# Mutations in an antibody Fv against a Microbacterium DUF2470 domain-containing protein

Target, a DUF2470 domain-containing protein from Microbacterium: MTLHFEADVVHAVLAHLNDDHAEASRAIVHAFADATASDVSMVGLDGDGGDWEYTDAAGDVVHTRIPWPHEVTERDEVRDTFDALHARARERLGGRPHSR

Starting Fv, numbered sequentially along each chain: VH: EVQLVQSGAEVKKPGSSVKVSCKASGGIFSLSSISWVRQAPGQGLEWMGGIFLFFRLTNYAQKFQGRVTITADESTSTAYMELSSLRSEDTAVYYCARRPSDVPNQPPSWGQGTLVTVSS VL: NFMLTQPHSVSESPGKTVTISCTRSSGSIGSGSVYWYQQRPGSAPTTVIYRNNERPSGVPDRFSGSIDSSSNSASLTISGLKTEDEADYYCQSYDSSVDSVVFGGGTKLTVL

Modelled complex:
């Protein structure tokens, strides 16, 4: 059963993550959705995962959902699980050759 | 409209502690972050630490780790910064700054500042 | 850990334009939002730019902010300078690797 947060809590979390952790969101989307993504922002979250929007190589806005490494059951777990997903993203990207 | 009102100026002896309060009005206190920033005479702004209420997370600048404690009382919408083992170089104006997360496109707000003077 | 470097002082005449730079020492300037604060003598700081280029209500449109990824810097531009703009200006960003706020060293703007 998926935990859903109150709308004002989601808004506050998204504002902080987009303002202060934008590079983490880019890494997450690059690793797990689209390596060519630009203009990445986080647009939602619940206990099972996060939702991001980005611009693909064709210039289209794409919505993608990426699951957390482990289920979130309380608000104070969100930051740790976001950091865990970011760490997995960095690990996955570190194994990929640079395309330039 | 978000307003931050800080406690009054203090004169302290070396080795003592000071606790500065920062009462917020407007917005939803529990959905904001509060930073503590100090400014020594003639110097720039120096971040001491902050409390991220929406994450229930408190972080400190490494320079102040072990001497600073930041807390909040949500029932009174008040944040606190306590600095221990005071020295003369801790003489500064101490500011709180709040970024409300409950209203999009709102800029950070600053308290009026609290002068703490540490002298023998 | 990164530093934000600002010029120590800048000066310009009334009616002219000034740009204050804020250069990030390591990592990308684009990894977090940049904020700009104005501090007049004896006063608390006030926000003049947030989220790189957004202007709070009540801040004149002659204040603008920008990001330049090629120089790894942010800039505050003040056009149509007025004597009331004479103040200290600080940039600020966030170091997500240690969850810390980073301020630039500040720039004293003199309007001659």
């Amino acid at each position: 059963m998926t935990l859903h947060f109150e709308a004002d809590v989601v808004h506050a979390v998204l504002a902080h993550l987009n303002d202060d952790h934008a590079e983490a969101s880019r890494a997450i989307v690059h690793a797990f959705a689209d390596a060519t993504a630009s203009d990445v922002s986080m647009v939602g979250l619940d206990g099972d995962g996060g939702d991001w929007e980005y611009t693909d190589a064709a210039g289209d806005v794409v919505h993608t959902r990426i699951p957390w490494p482990h289920e979130v059951t309380e608000r104070d777990e969100v930051r740790d699980t976001f950091d865990a997903l970011h760490a997995r993203a960095r690990e996955r990207l570190g194994g990929r050759p640079h395309s330039r | 409209e978000v307003q931050l009102v800080q406690s009054g100026a203090e004169v302290k002896k070396p080795g003592s502690s000071v606790k500065v309060s920062c009462k917020a009005s407007g917005g939803i206190f529990s959905l904001s972050s509060i930073s503590w920033v100090r400014q020594a005479p003639g110097q720039g702004l120096e971040w001491m630490g902050g409390i991220f209420l929406f994450f229930r997370l408190t972080n400190y600048a490494q320079k102040f780790q072990g001497r600073v404690t930041i807390t909040a009382d949500e029932s009174t919408s008040t944040a606190y910064m306590e600095l221990s083992s005071l020295r003369s170089e801790d003489t500064a104006v101490y500011y709180c700054a709040r970024r409300p997360s409950d209203v999009p496109n709102q800029p950070p707000s600053w308290g009026q500042g609290t002068l703490v003077t540490v002298s023998s | 850990n990164f530093m934000l470097t600002q010029p120590h002082s800048v000066s310009e005449s009334p009616g002219k334009t000034v740009t204050i730079s804020c250069t990030r020492s390591s990592g990308s300037i684009g990894s977090g939002s940049v904020y700009w604060y104005q501090q007049r003598p004896g006063s608390a700081p006030t926000t003049v730019i947030y989220r790189n280029n957004e202007r709070p209500s009540g801040v004149p449109d002659r204040f603008s902010g920008s990001i330049d990824s090629s120089s790894n810097s942010a800039s505050l531009t003040i056009s149509g300078l007025k004597t009331e703009d004479e103040a200290d200006y600080y940039c600020q960003s966030y170091d997500s690797s240690v969850d810390s706020v980073v301020f630039g060293g500040g720039t004293k703007l003199t309007v001659l």

All structures and binding outcomes described here were predicted by computation, and none was measured.

## Step 1: light-chain S96Y/D99Y

Predicted affinity for S96Y/D99Y was severely compromised relative to the starting Fv, which remained the parent. In CDR-L3, Ser96 had rested against target His21, and Asp99 had formed a salt bridge with target Arg79. The variant could not be placed reliably, so lost charge pairing and crowding by the tyrosines were only possible explanations.

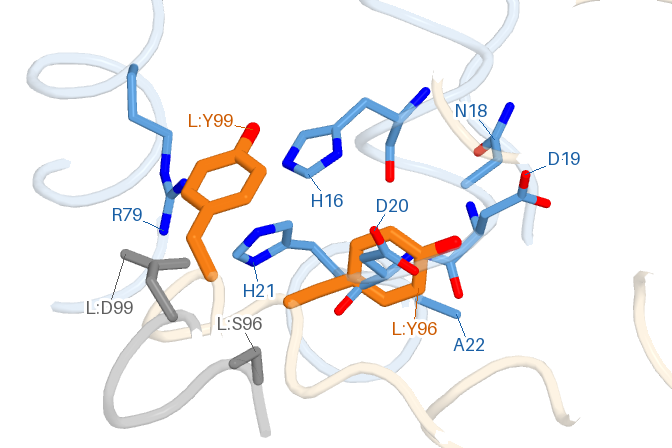
Light-chain S96Y/D99Y overlaid on the parent's pose near target His21 and Arg79, with old side chains gray, new ones orange and target residues blue. Only one of the repeated predictions is pictured each time, with dashes for its possible hydrogen bonds; the text counts only contacts that most of the models share.

## Step 2: heavy-chain L31H/light-chain S31R

Introducing L31H/S31R was predicted to lower binding sharply. Heavy-chain Leu31 had packed against target Asp8 and Val9, and light-chain Ser31 against target Glu23. No dependable binding geometry emerged, and neither mutation could be singled out.

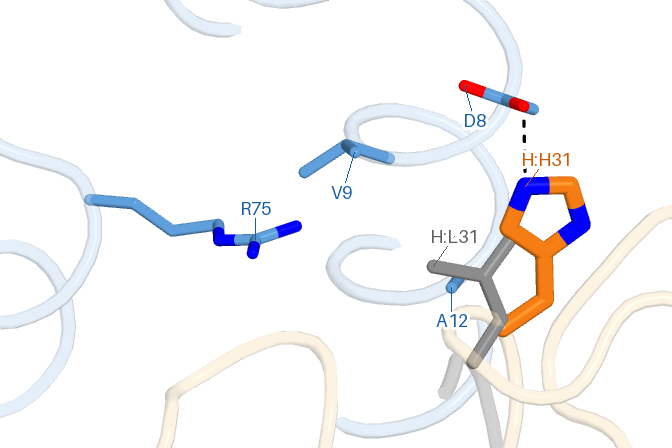
Heavy-chain L31H beside target Asp8, Val9 and Ala12.

## Step 3: heavy-chain P104K/light-chain D99S

Variant P104K/D99S was predicted to be affinity-lowering. It removed the CDR-H3 proline lying against target His11 and the CDR-L3 carboxylate paired with target Arg79. Either loss could have mattered, but the modelled complex was too uncertain to tell.

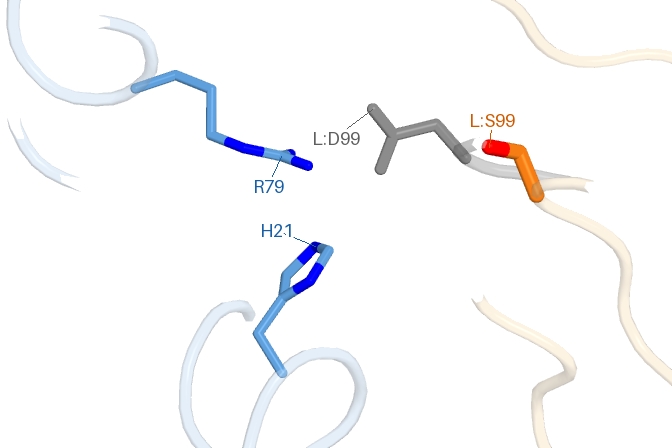
Light-chain D99S beside target His21 and Arg79.

## Step 4: heavy-chain F52I/F54Y

Predicted affinity for F52I/F54Y was essentially unaltered, and the parent was retained. In CDR-H2, Ile52 only grazed target His16, against which Phe52 had packed. Tyr54 kept the contacts with target Ala12 and His16, added Val13, and hydrogen-bonded to His16 in place of a backbone bond to Arg75. Gains and losses may have cancelled.

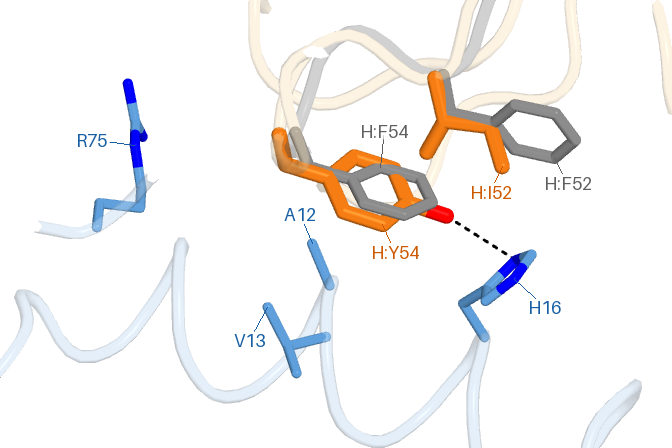
Heavy-chain F52I/F54Y with target Ala12, Val13, His16 and Arg75.

## Step 5: light-chain S31D/S33A

Introducing S31D/S33A raised predicted binding, and this variant became the parent. In CDR-L1, Asp31 exchanged serine's contact with target Glu23 for a salt bridge to target Arg26 and a hydrogen bond to target Ser99. Ala33 preserved the backbone-to-backbone hydrogen bond with target Asp19 and also packed against that residue. Both charge pairing and closer packing plausibly helped, although their effects were not separated.

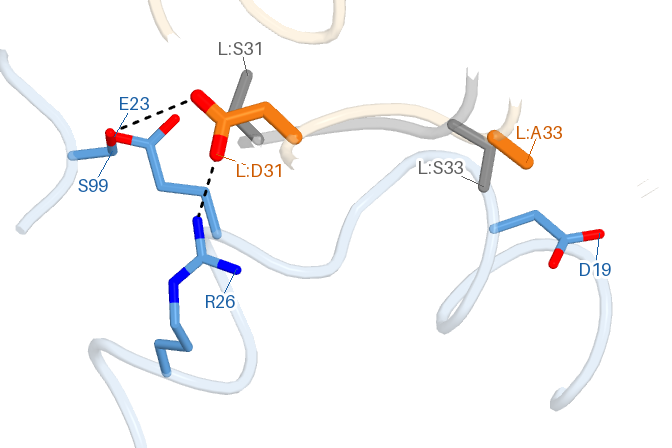
Light-chain S31D/S33A with target Asp19, Glu23, Arg26 and Ser99.

## Step 6: heavy-chain L31R

Variant L31R was modelled as roughly affinity-preserving and was not carried forward. Arg31 maintained leucine's packing against target Asp8 and Val9 and added salt bridges to target Glu6 and Asp8. The cost of desolvating and ordering a long charged side chain may have offset these bridges.

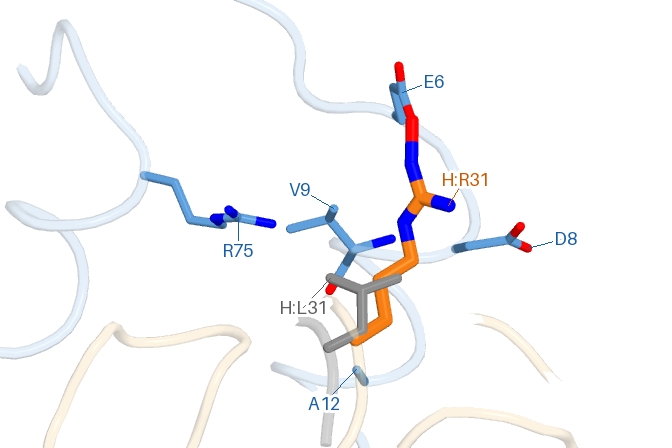
Heavy-chain L31R near target Glu6, Asp8 and Val9.

## Step 7: light-chain D31I/R51Y

Computed affinity for D31I/R51Y was heavily compromised. The mutations eliminated the charges that had joined light-chain Asp31 to target Arg26 and CDR-L2 Arg51 to target Asp19. Loss of this complementarity was a likely cause, though no trustworthy pose was available to show the new contacts.

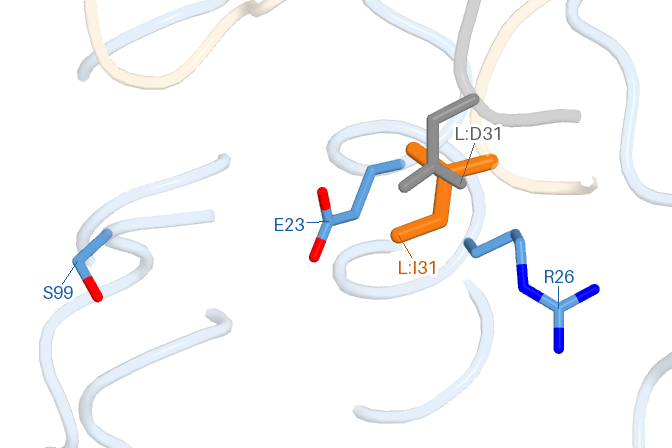
Light-chain D31I near target Glu23, Arg26 and Ser99.

## Step 8: heavy-chain V103W/light-chain G32D

Introducing V103W/G32D greatly lowered predicted binding. Neither valine nor tryptophan at heavy-chain position 103 engaged the target consistently. Light-chain Gly32 had brushed target Asp19; Asp32 brushed both Asp19 and Asp20, and light-chain Tyr35 lost its hydrogen bond to Asp19. The new carboxylate may have been repelled by this acidic patch, although an indirect effect of the tryptophan could not be excluded.

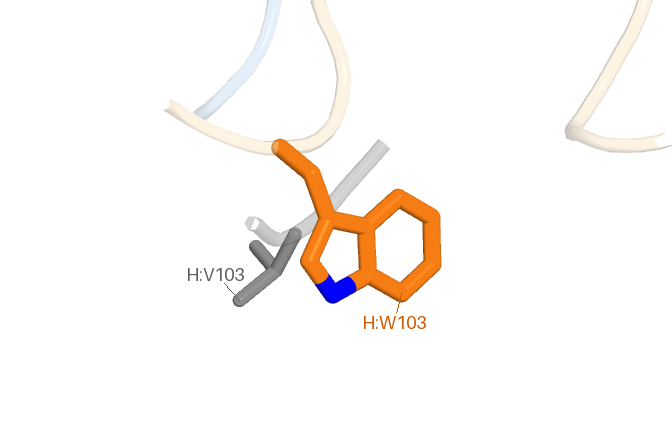
Heavy-chain V103W, with the parent overlaid on the new pose and no target residue near enough to draw.

## Step 9: light-chain D31L/Y94L

Variant D31L/Y94L was computed to be affinity-lowering. Leu31 lay against target Glu23 but could not reproduce aspartate's bonds to target Arg26 and Ser99. Leu94 contacted target Asp20 as the tyrosine had. The lost polar bonds offered the more visible explanation, but the missing aromatic ring may also have counted.

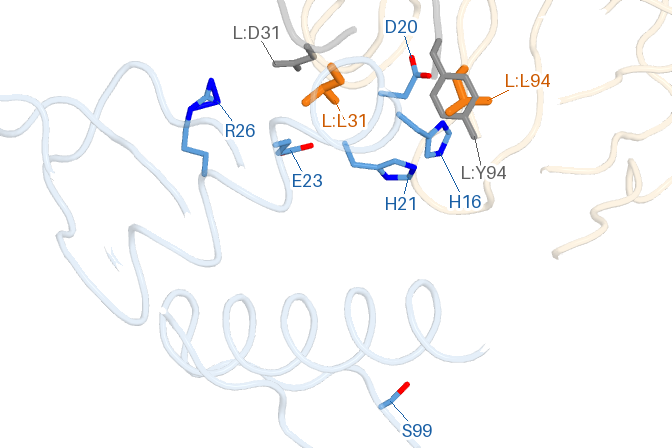
Light-chain D31L/Y94L with target Asp20, Glu23, Arg26 and Ser99.

## Step 10: heavy-chain S30L/light-chain D99Y

Predicted affinity for S30L/D99Y was strongly compromised. Heavy-chain position 30 traded a backbone hydrogen bond with target Arg75 for packing against it. Light-chain Tyr99 leaned on target Arg79 and hydrogen-bonded to target Asp83, but the salt bridge to Arg79 was gone. Packing appeared to be a poor substitute for polar bonding at one or both arginines.

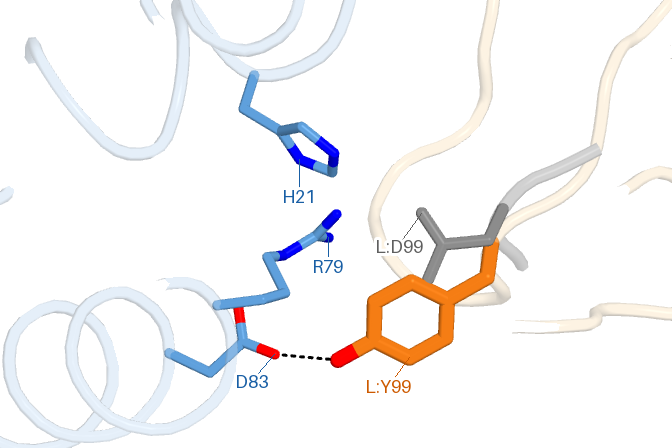
Light-chain D99Y with target His21, Arg79 and Asp83.

## Step 11: heavy-chain I28T/L31F

Introducing I28T/L31F left predicted binding about the same, and the parent was kept. In CDR-H1, Thr28 gave up a marginal contact with target Asp8, while Phe31 covered target Asp8 and Val9 as leucine had. Together with L31R, this suggested that position 31 accepted several large side chains.

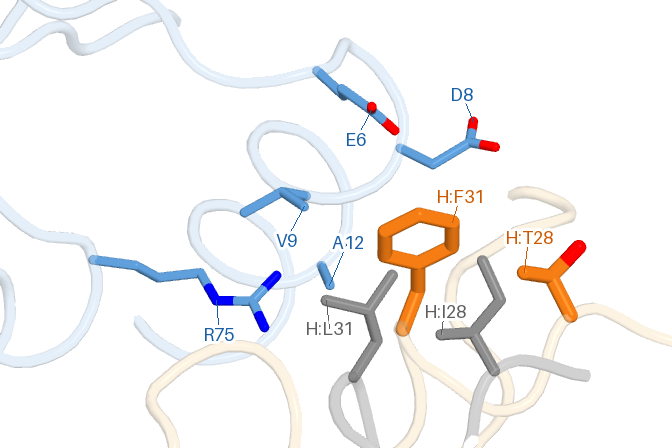
Heavy-chain I28T/L31F near target Glu6, Asp8 and Val9.

## Step 12: heavy-chain F52G

Variant F52G was predicted to be strongly affinity-lowering. Phe52 had packed against target His16, whereas glycine made no persistent contact. Because isoleucine had been tolerated alongside F54Y despite scarcely reaching His16, the penalty may also have reflected a cavity or a more flexible CDR-H2.

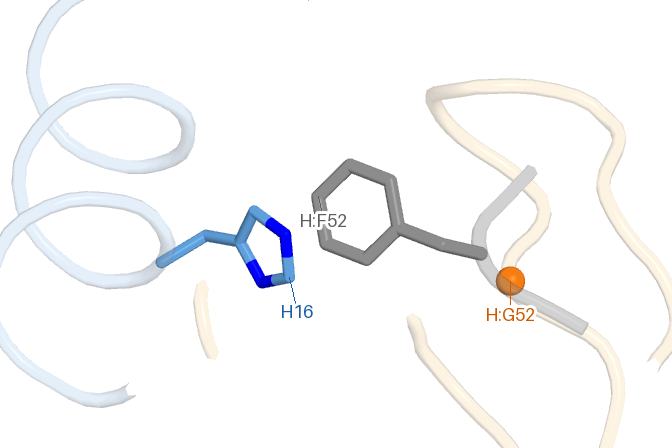
Heavy-chain F52G beside target His16.

## Step 13: heavy-chain F55N

Modelled affinity for F55N was compromised. Phe55 had nestled among target Val13, His16, Val78 and Arg79, bridging two helical segments. The smaller, polar asparagine only skimmed target Asp76 and Arg79, probably leaving this partly hydrophobic site unfilled.

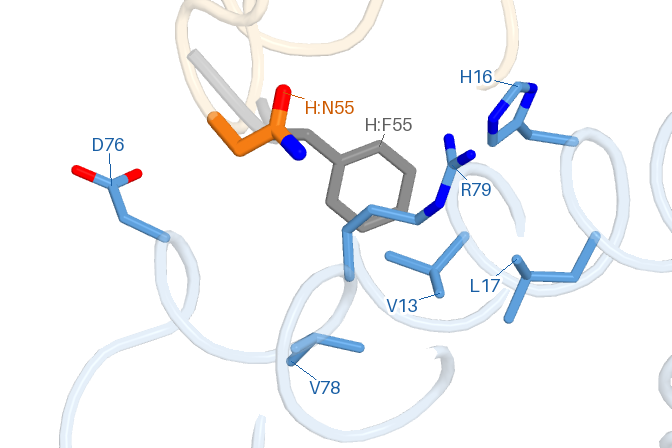
Heavy-chain F55N with target Val13, His16, Asp76, Val78 and Arg79.

## Step 14: heavy-chain L57Q/S101L

Introducing L57Q/S101L was predicted to raise binding, and both mutations passed into the parent. Gln57 hydrogen-bonded to target Arg79, which leucine had hardly reached. In CDR-H3, Leu101 packed against target Ala12, replacing serine's glancing contacts with Asp8, His11 and Ala12. Heavy-chain Leu53 and Phe54 also gained backbone hydrogen bonds to target Arg75, while light-chain Tyr35 lost its bond to target Asp19. Matching an amide to arginine, or a nonpolar side chain to alanine, could have produced the gain.

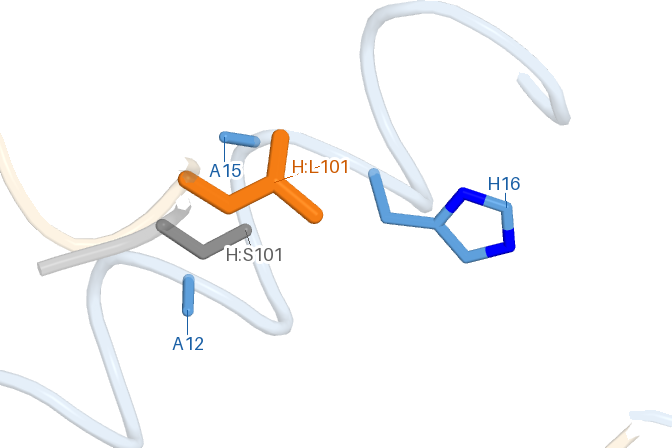
Heavy-chain S101L with target Ala12, Ala15 and His16.

## Step 15: heavy-chain L31K/light-chain D31F

Variant L31K/D31F was modelled as sharply affinity-lowering. Heavy-chain Lys31 formed a salt bridge with target Asp8 but lost leucine's contacts with target Val9 and Ala12. Light-chain Phe31 settled against target Glu23, forfeiting the salt bridge to target Arg26. The new charge pair apparently failed to compensate for these losses.

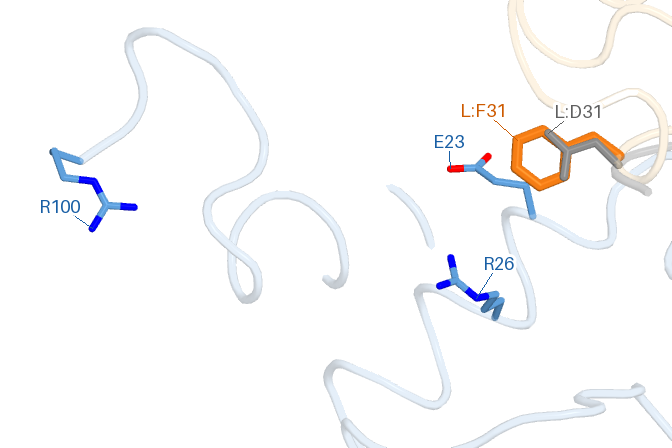
Light-chain D31F near target Glu23, Arg26 and Arg100.

## Step 16: light-chain G32Y

Predicted affinity for G32Y was compromised. Tyr32 packed against target Asp20, whereas glycine had merely grazed Asp19. However, light-chain Ala33 lost its backbone hydrogen bond to target Asp19, and both Ala33 and light-chain Arg51 ceased packing there. The ring probably pushed CDR-L1 out of a close fit.

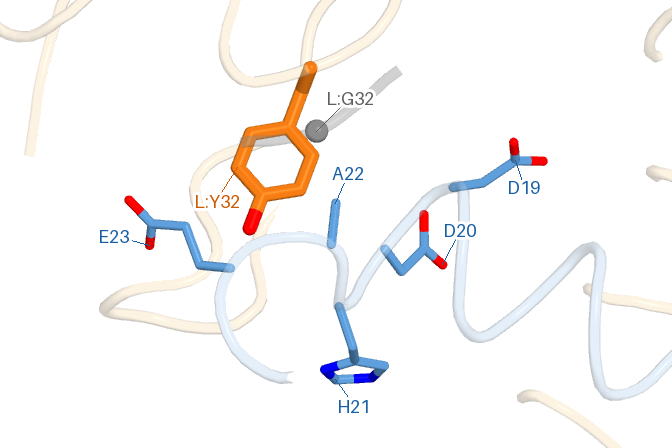
Light-chain G32Y alongside target Asp19 through Glu23.

## Step 17: light-chain G32A/S96K

Introducing G32A/S96K lowered computed binding. Ala32 packed against target Asp20 in place of glycine's faint contact with Asp19. Lys96 retained the contact with target His21 and formed a salt bridge with target Asp83, but approached the positive charge of target Arg79. Light-chain Asp99 also lost its hydrogen bond to His21. Repulsion, crowding at position 32, or both may have been responsible.

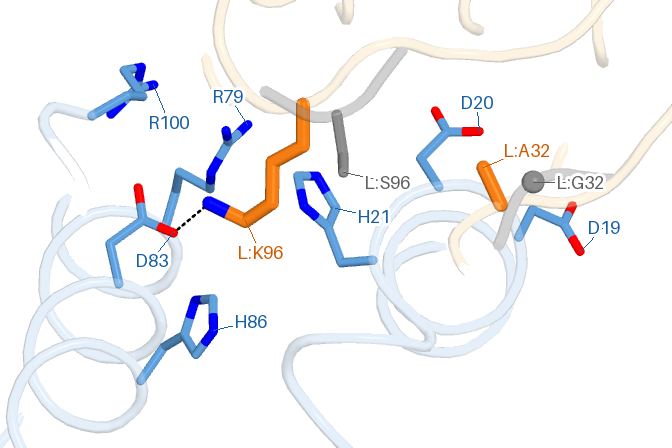
Light-chain G32A/S96K with target Asp20, His21, Arg79 and Asp83.

## Step 18: heavy-chain P104K

Variant P104K was predicted to be affinity-enhancing and was adopted. Neither the parent's proline nor the lysine made a lasting target contact, so direct interactions did not explain the gain. Elsewhere, heavy-chain Phe54 shifted its packing from target Val9 and Arg75 to Ala12 and His16, and heavy-chain Arg56 met target Asp76. The result cast suspicion on light-chain D99S in step 3, although that step had a different parent.

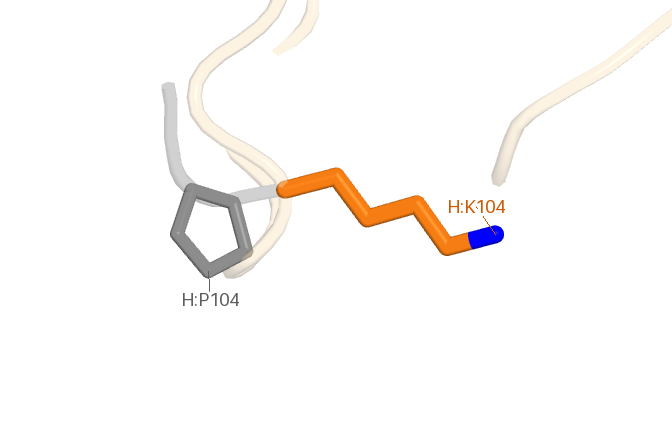
Heavy-chain P104K, with no target residue near enough to draw.

## Final design and interface preferences

The best design came from step 18 and combined heavy-chain L57Q/S101L/P104K with light-chain S31D/S33A. Its interface was modelled with confidence, and its predicted binding was far better than that of the starting Fv.

Final sequences: VH: EVQLVQSGAEVKKPGSSVKVSCKASGGIFSLSSISWVRQAPGQGLEWMGGIFLFFRQTNYAQKFQGRVTITADESTSTAYMELSSLRSEDTAVYYCARRPLDVKNQPPSWGQGTLVTVSS VL: NFMLTQPHSVSESPGKTVTISCTRSSGSIGDGAVYWYQQRPGSAPTTVIYRNNERPSGVPDRFSGSIDSSSNSASLTISGLKTEDEADYYCQSYDSSVDSVVFGGGTKLTVL

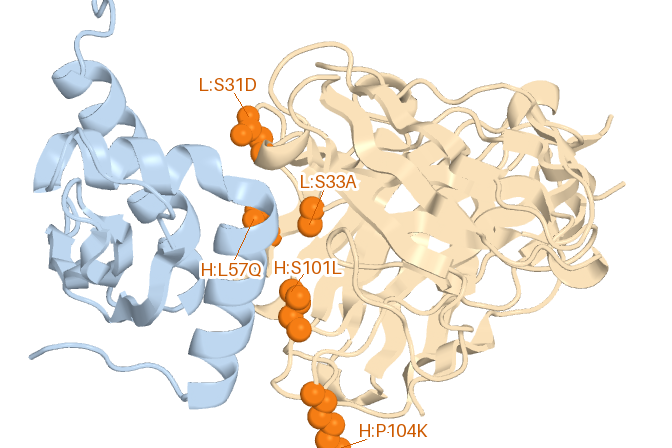
The final complex, with the target pale blue, the Fv pale orange and side chains that differ from the start as orange spheres.

The predictions favored nonpolar heavy-chain packing along the target helix from Val9 to Leu17. The clearest support was for a bulky hydrophobic residue at position 52, near target His16, and for Phe55, which also reached target Val78 and Arg79. Heavy-chain Leu31, Phe54 and Leu101 completed this surface, with Leu101 favored jointly with Gln57. Heavy-chain position 31 also tolerated arginine or phenylalanine, and Lys104 helped without steady contact.

On the light chain, the predictions favored complementary charges: Asp31 for target Arg26, Arg51 for target Asp19 and Asp99 for target Arg79, although each was changed only in paired mutations. Heavy-chain Arg99 also paired with target Asp19 and Asp20, while light-chain Tyr94 and Ser96 covered target His21. Small residues, light-chain Gly32 and Ala33, suited the close backbone approach to target Asp19. The predictions disfavored removing the light-chain charges, adding a side chain at light-chain position 32, or stripping hydrophobic bulk from heavy-chain positions 52 and 55.